# A nanobody against a Dialister MmcQ/YjbR protein

The target was an MmcQ/YjbR family DNA-binding protein from Dialister, possibly a single domain of it. Its binding site, built mostly from loops, mixed aromatic side chains with lysines and arginines.

Target sequence: MRYGDRPDFPWRKYPGYGVFRNHENKKWYGIIVAIPKNKLDGRKDGAVIEVINVKIPPEKGKKFCGTEGIYPAWHMNKKSWVSLILDDTLPDGQIMEFLDESYRLTQKKKSGSKQDTAPHTWIIPANPYYYDIISAFRKTDVVEWKQAGHIEKGDTVYMYMAAPYSAILYRCEAVEVDIPCRKEDKKRERYCMRIRRNKTYDRSFCPLSEMRKRGVPGVRGLRTITAELKRYLDEAK

Starting nanobody: EVQLVESGGGVVQPGGSLRLSCVASRITFSNNFMAWYRQTPGNQRDWLATIMGGGGTMYADSVKGRFTVSRDNAKNTVYLQMNSLRPEDTALYYCRDEQDNYWGQGTLVTVSS

This is the structural model for those sequences.
Amino acid sequence: MRYGDRPDFPWRKYPGYGVFRNHENKKWYGIIVAIPKNKLDGRKDGAVIEVINVKIPPEKGKKFCGTEGIYPAWHMNKKSWVSLILDDTLPDGQIMEFLDESYRLTQKKKSGSKQDTAPHTWIIPANPYYYDIISAFRKTDVVEWKQAGHIEKGDTVYMYMAAPYSAILYRCEAVEVDIPCRKEDKKRERYCMRIRRNKTYDRSFCPLSEMRKRGVPGVRGLRTITAELKRYLDEAK
Amino acid sequence: EVQLVESGGGVVQPGGSLRLSCVASRITFSNNFMAWYRQTPGNQRDWLATIMGGGGTMYADSVKGRFTVSRDNAKNTVYLQMNSLRPEDTALYYCRDEQDNYWGQGTLVTVSS
Repeated sequence: MRYGDRPDFPWRKYPGYGVFRNHENKKWYGIIVAIPKNKLDGRKDGAVIEVINVKIPPEKGKKFCGTEGIYPAWHMNKKSWVSLILDDTLPDGQIMEFLDESYRLTQKKKSGSKQDTAPHTWIIPANPYYYDIISAFRKTDVVEWKQAGHIEKGDTVYMYMAAPYSAILYRCEAVEVDIPCRKEDKKRERYCMRIRRNKTYDRSFCPLSEMRKRGVPGVRGLRTITAELKRYLDEAK
Repeated sequence: EVQLVESGGGVVQPGGSLRLSCVASRITFSNNFMAWYRQTPGNQRDWLATIMGGGGTMYADSVKGRFTVSRDNAKNTVYLQMNSLRPEDTALYYCRDEQDNYWGQGTLVTVSS
């Protein structure tokens, strides 16, 4: 699987239910179920088929319901979930595209939502040769940054400064996401975000050596943080 | 803010019954899989029962036939009817939204003579 997850089978006596969870927040992004086909399409064929239920943006639910092999979700919120039949009807690539979107939706938080899921916490690299973020943060607490696809509004973003610092220097919050980039800039990255710095660390507090002790051996791109490193960073005042 | 709030715990004699409730605030969970778990000190939370959005149910062997999970989607409430209670059912009982991974604070059930 693209996200390194394997399905869980959380109900031992009910092995036909395989659950795909986002490993960071334990939200479901997919569940495999076996159901009678007539429960999905309302026709006469009651043969048992496998489907995978996946999240969709609620505004897109009706868009998909005219497509063979895509049905309103069985036993789930039909506004935000669909069932994809797992036979030859849908190409595997299309199923994987739905799974990727579902995974991204498990990471999104609605603006103003206070769901009980903790905000995601990320580390992004910054290279001072390409952008002087230190000078930028002297002028303002908010900067624009290229948006990594999994970061959502309200997420915590630690900034790892590459050599010569080789340390986490900033804690930030993503305060605005999904900002369209200018057309001249849109080759591969269509979106930007605004991040607000809310803490500056002394460069000796969290160098790469301290990060390695806590299970983060390096930062080559967007990545998650270990609980141990997060606790260490949260202890600083 | 989403909260799951369990209630209905208390002290009961062996062989007795209790009905637990779990109410969600600020969201509907009419389509989410909802579950009950329990935990004794020093142990992991044990899964007991799950109810699907359409009303289908699943039970752990330890409670099958004695416990019944049900839901009232209009009230955003899930119930656990517990019959024929035994001293080993003494635990802190938790409601969980399986899909979105919300937990309640728990309600204590004590089965003792």

Residues are numbered sequentially along each chain, not by an antibody scheme. Every structure and outcome here came from computer prediction, with nothing measured at the bench. Each variant was made from the running best and compared with it.

## CDR3 and the target's Trp28

The first mutation changed glutamine 99 to valine. The glutamine had packed against target Trp28 and Met76 and shared a backbone hydrogen bond with Trp28. The change was predicted to strengthen binding and became the running best. Val99 kept those contacts and added target Trp81, suggesting that this hydrophobic patch preferred a nonpolar side chain. As the pose shifted, binder Asp100 gained a salt bridge to target Lys55, while binder Glu98 lost one to target Arg21.

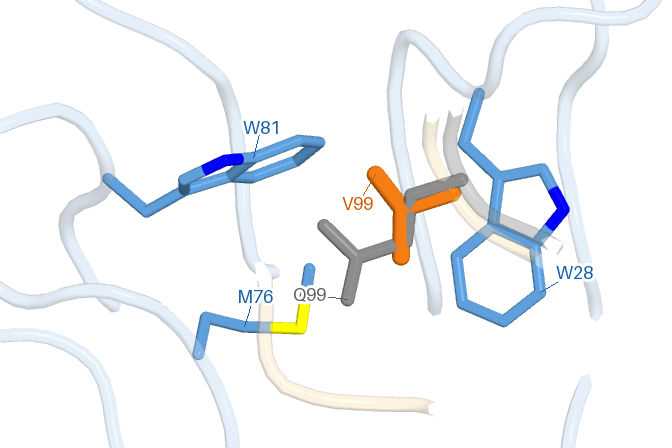
Glutamine 99 to valine beside Trp28, Met76 and Trp81, with the old side chain gray, the new one orange and target residues blue. Here and below, any dashes link polar atoms that lie close in one sampled model; the discussion ignores those that don't recur across predictions.

## The loops around the target's His75

In CDR1, serine 30 to arginine replaced a residue that only grazed target Asn77. The modelled interface was essentially unchanged, and the serine stayed. Arginine made the same faint contact, probably lying too far out to matter.

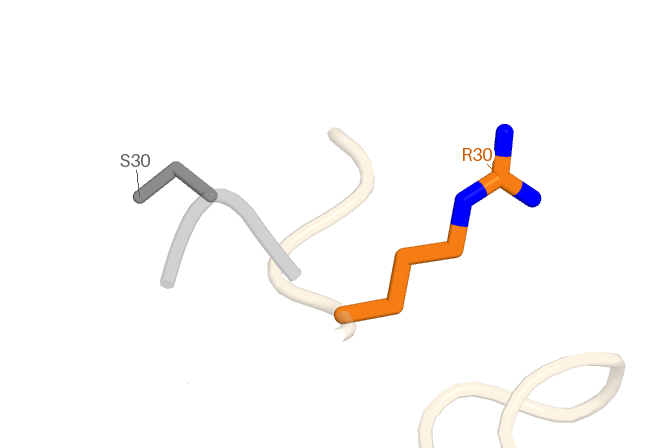
Serine 30 to arginine, with no target residue near enough to draw.

The next variant combined glycine 53 to aspartate in CDR2 with aspartate 100 to proline in CDR3. Gly53 had shared a backbone hydrogen bond with target His75; Asp100 had bonded to target Lys27 through its backbone and paired with Lys55. The variant ranked far lower and was discarded. No reliable pose emerged. Proline removes both a charge and a backbone NH, a plausible cost, although either mutation could have been responsible.

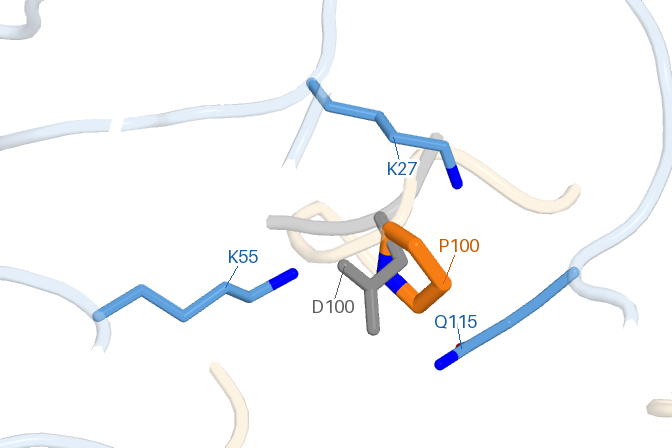
Aspartate 100 to proline, laid onto the earlier pose near target Lys27, Lys55 and Gln115.

Asparagine 32 to glutamine lengthened a CDR1 residue that brushed target His75, Met76 and Asn77. The ranking held level, so the mutation was not kept. Gln32 had no steady contact in the shifted pose, implying that the original ones counted for little.

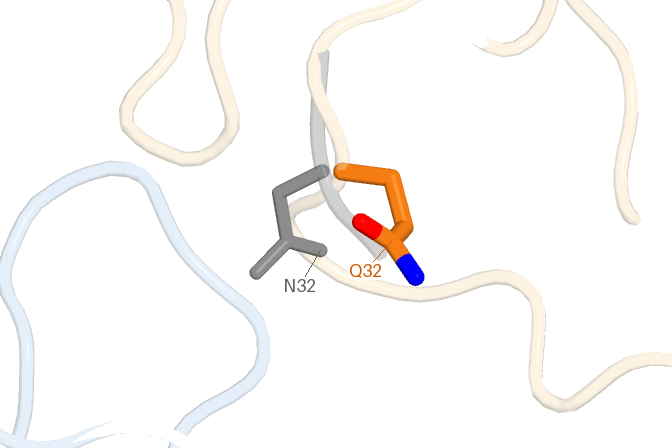
Asparagine 32 to glutamine, with no target residue within drawing range.

Methionine 52 to leucine was then paired with valine 99 to glutamine. Met52 had rested on target Tyr17 and His75, and Val99 on target Trp28, Met76 and Trp81. This variant was expected to be a weaker binder and was dropped. Leu52 kept the methionine's partners, whereas Gln99 lost Trp81. Given the first variant, the reversal at 99 was the likelier cause.

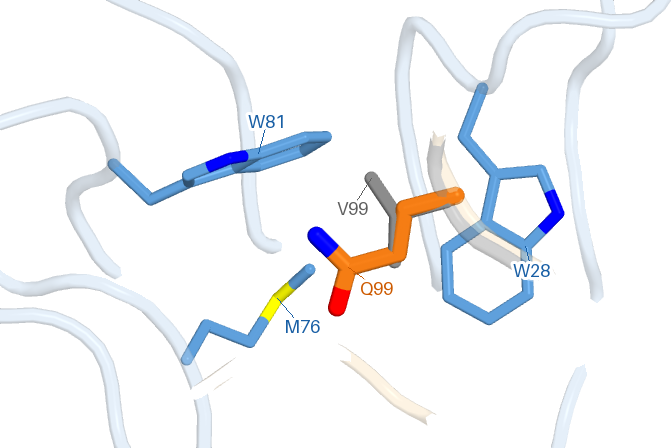
Valine 99 to glutamine among target Trp28, Met76 and Trp81.

Asparagine 32 to glutamate put a charge at the residue that skimmed target His75, Met76 and Asn77. Predicted binding hardly moved, and the running best stood. Glu32 packed against His75 and Met76 in a shifted pose, so closer contact did not by itself bring a gain.

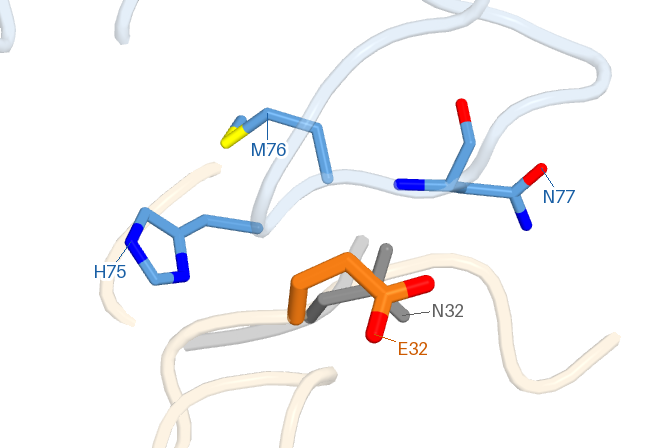
Asparagine 32 to glutamate next to target His75, Met76 and Asn77.

Serine 30 to proline came together with tyrosine 102 to arginine in CDR3. The old residues had only lightly touched target Asn77 and Lys27, respectively. The pair ranked about level and was left behind. The pose shifted, with Pro30 still grazing Asn77 and Arg102 finding no lasting partner; both positions appeared peripheral.

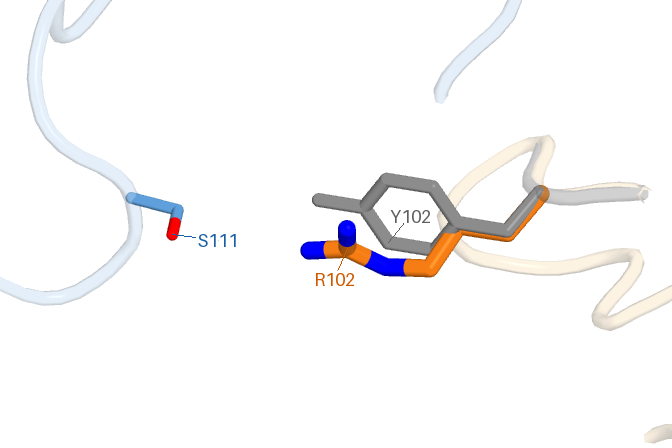
Tyrosine 102 to arginine near target Ser111.

Glycine 53 to arginine added a long side chain where the backbone had bonded to target His75. The modelled interface was neither better nor worse, and glycine was retained. After a shift in pose, Arg53 lacked that bond and merely brushed target His75, Met76 and Asn77. Glycine therefore seemed not to be essential here.

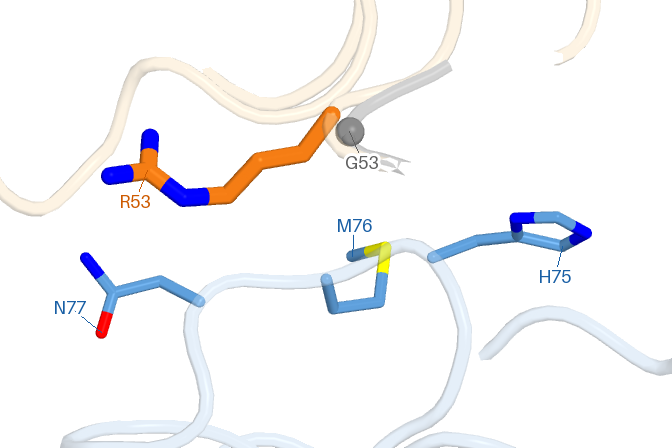
Glycine 53 to arginine beside target His75, Met76 and Asn77.

Another variant joined asparagine 31 to aspartate in CDR1 with glycine 54 to lysine in CDR2. In the running best, Asn31 had scarcely reached target Asn77, and the Gly54 backbone had bonded to target His75. The modelled interface improved, and both mutations were carried forward. In the shifted pose, Asp31 packed against target Met76 and Asn77. Lys54 kept the backbone bond and lay against target Trp74 and His75, as lysine's long hydrocarbon stem allows. The added packing may have outweighed repulsion from nearby target Lys78, though neither mutation was tested alone.

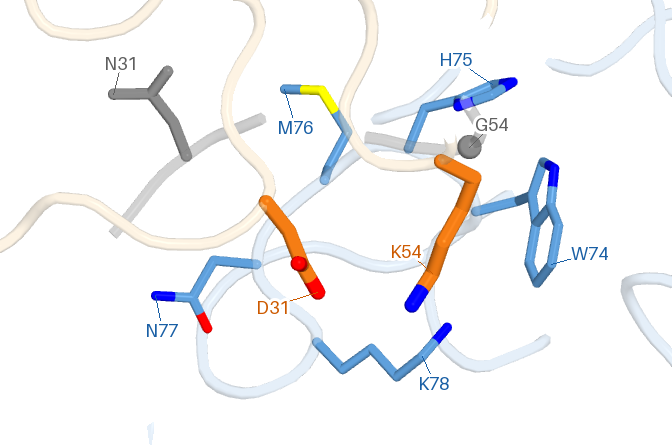
Asparagine 31 to aspartate and glycine 54 to lysine along the target loop from Trp74 to Lys78.

## The face around the target's Trp11

Phenylalanine 33 to isoleucine in CDR1 was combined with glycine 55 to alanine in CDR2. Phe33 had packed against target Trp11, Trp28, Ile31, His75 and Met76, while Gly55 only skimmed His75. The modelled interface deteriorated sharply, and the variant was rejected. Ile33 reached only Trp28, Ala55 made no steady contact, and binder Lys54 lost its hold on His75 as the pose moved. A smaller, branched side chain probably could not fill the ring's place, although Ala55 may have contributed.

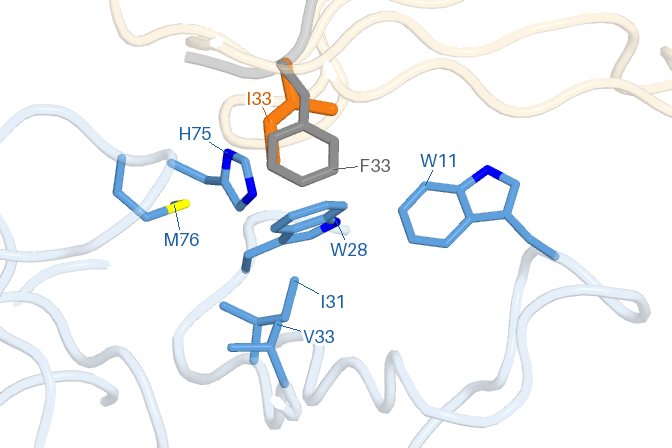
Phenylalanine 33 to isoleucine amid target Trp11, Trp28, Ile31, His75 and Met76.

Methionine 58 to aspartate in CDR2 was made alongside aspartate 100 to glutamate. Met58 had lain against target Trp11, Tyr14 and Tyr17, and Asp100 had paired with target Lys55. Together they were expected to help, giving a new running best. Asp58 packed against target Trp11 and Lys13 and hydrogen-bonded to the backbone of Arg12 and Lys13. The longer Glu100 formed salt bridges with both target Lys27 and Lys55, plus a backbone bond to Lys27. As the pose adjusted, binder Met52 traded target His75 for Trp11 and Tyr14, and binder Asp61 paired with target Arg12. Both acids plausibly suited their basic surroundings, but their shares of the gain could not be separated.

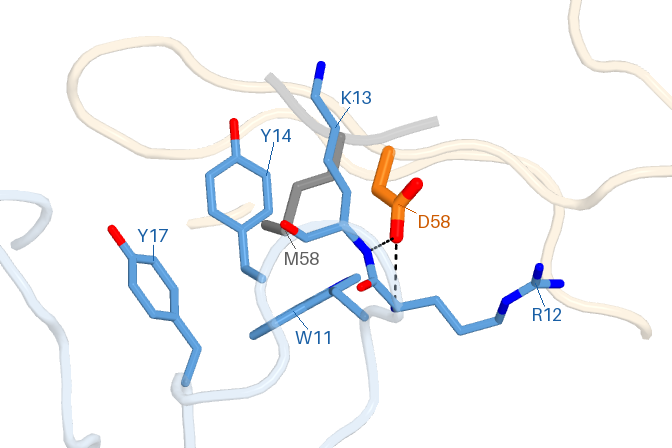
Methionine 58 to aspartate near target Trp11, Arg12, Lys13, Tyr14 and Tyr17.

## CDR3 and the target's lysines

Glycine 53 to histidine accompanied glutamate 100 to tyrosine. Gly53 by then only grazed target His75, while Glu100 bridged target Lys27 and Lys55. The variant fell far down the ranking and was not kept. It gave no dependable pose. Since position 53 had tolerated arginine, the lost negative charge at 100 was the stronger suspect.

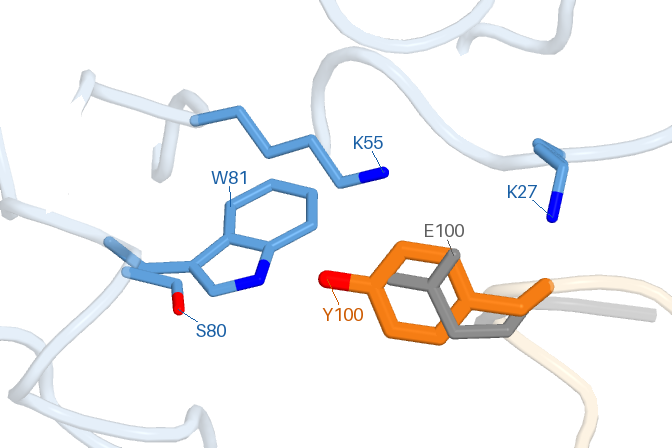
Glutamate 100 to tyrosine, placed on the earlier pose near target Lys27, Lys55 and Trp81.

Glutamate 100 to tryptophan and tyrosine 102 to aspartate replaced the partner of target Lys27 and Lys55 and a residue that just brushed Lys27. The pair was predicted to weaken binding and was set aside. In a shifted pose, Trp100 packed against Lys55 and Asp102 had no stable contact. Packing apparently could not make up for the lost salt bridges.

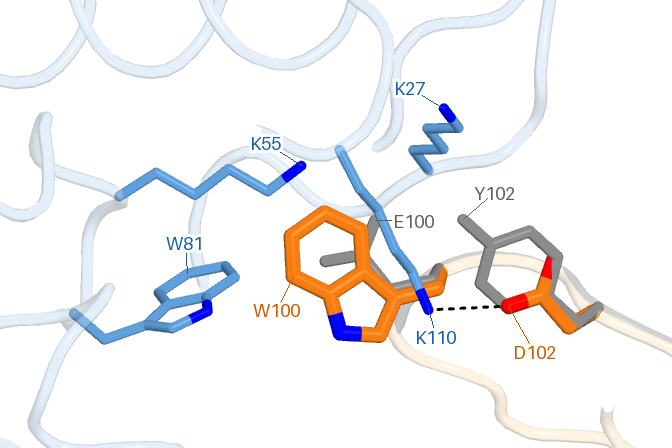
Glutamate 100 to tryptophan and tyrosine 102 to aspartate near target Lys27, Lys55, Trp81 and Lys110.

Asparagine 101 to arginine altered a residue that hydrogen-bonded to the backbone of target Asn25 and packed against Lys26. This was expected to hurt badly, so asparagine remained. Arg101 kept those contacts and even formed salt bridges with target Asp116 and Glu152, but it brought positive charge close to target Arg21 and Lys26. The pose shifted, and binder Glu100 lost its backbone bond to target Lys27. Repulsion and displacement probably outweighed the new pairings.

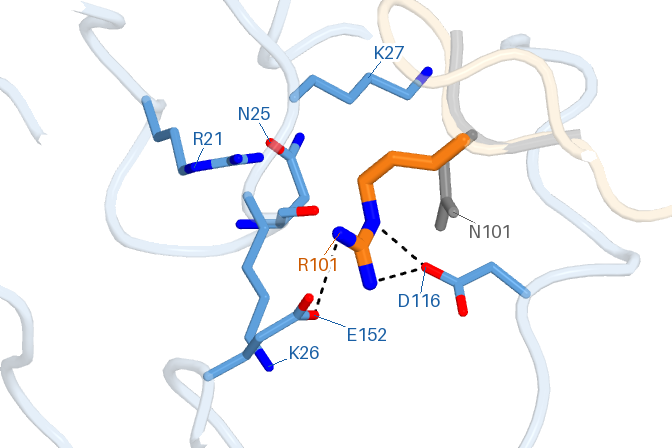
Asparagine 101 to arginine among target Arg21, Asn25, Lys26, Lys27, Asp116 and Glu152.

## The surroundings of Trp11 and Lys27 on the target

Phenylalanine 33 to leucine was coupled with aspartate 58 to glutamate. Phe33 had spanned the target's hydrophobic cluster around Trp11 and Trp28, and Asp58 had bonded to the backbone of target Arg12 and Lys13. The variant was expected to be a much weaker binder and was discarded. Without a trustworthy pose, the cause stayed uncertain. Losing the ring echoed the isoleucine result, but the longer acid might also have fitted poorly.

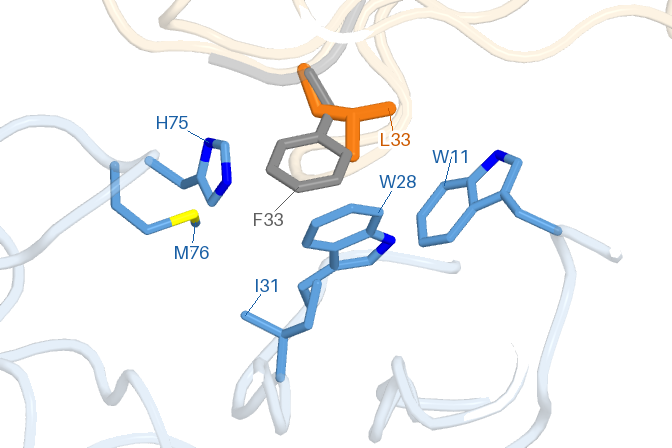
Phenylalanine 33 to leucine, laid onto the earlier pose among target Trp11, Trp28, Ile31, His75 and Met76.

Threonine 50 to alanine in CDR2 was tested with glutamate 100 to tyrosine. Thr50 had hydrogen-bonded to and packed against target Trp11, and Glu100 had paired with target Lys27 and Lys55. The ranking dropped steeply, leaving the running best in place. No convincing pose was found. Alanine lacks threonine's hydroxyl, but Tyr100 had already appeared in a poor variant, so the cost at position 50 remained unknown.

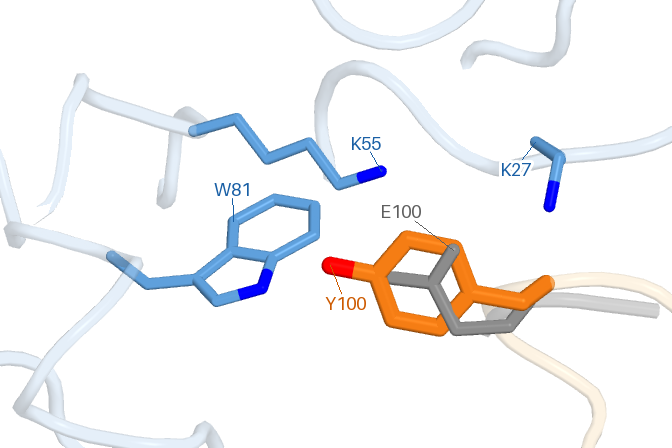
Glutamate 100 to tyrosine, set on the earlier pose beside target Lys27, Lys55 and Trp81.

## The whole interface

The best design carried Asp31, Lys54, Asp58, Val99 and Glu100. It ranked far higher than the starting nanobody, and its interface was predicted with moderate confidence.

Final nanobody: EVQLVESGGGVVQPGGSLRLSCVASRITFSDNFMAWYRQTPGNQRDWLATIMGKGGTDYADSVKGRFTVSRDNAKNTVYLQMNSLRPEDTALYYCRDEVENYWGQGTLVTVSS

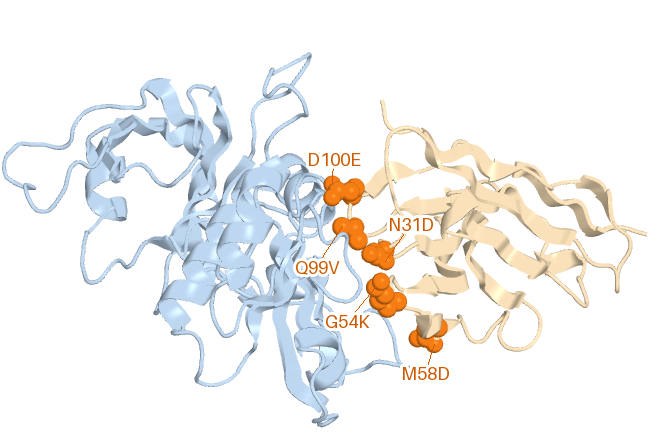
The final complex, with the target pale blue, the binder pale orange and the changed side chains as orange spheres.

The predictions favored a hydrophobic core flanked by acids. The core called for an aromatic ring at binder position 33, against target Trp11, Trp28 and Ile31, and a compact nonpolar residue at 99, against target Trp28, Met76 and Trp81. Binder Trp47, Thr50 and Met52 also covered Trp11. On the flanks, the preferred designs had an acid at 100 for target Lys27 and Lys55, aspartate at 58 for the Arg12–Lys13 backbone, and neutral asparagine at 101. Binder Asp31 and Lys54 were favored as a pair along the target's His75 loop, while positions 30 and 32 made little difference.

The clearest thing to avoid was arginine at 101, beside the target's basic residues. On the evidence of paired mutations, the predictions also argued against an aliphatic residue at 33 and against proline or an aromatic residue at 100.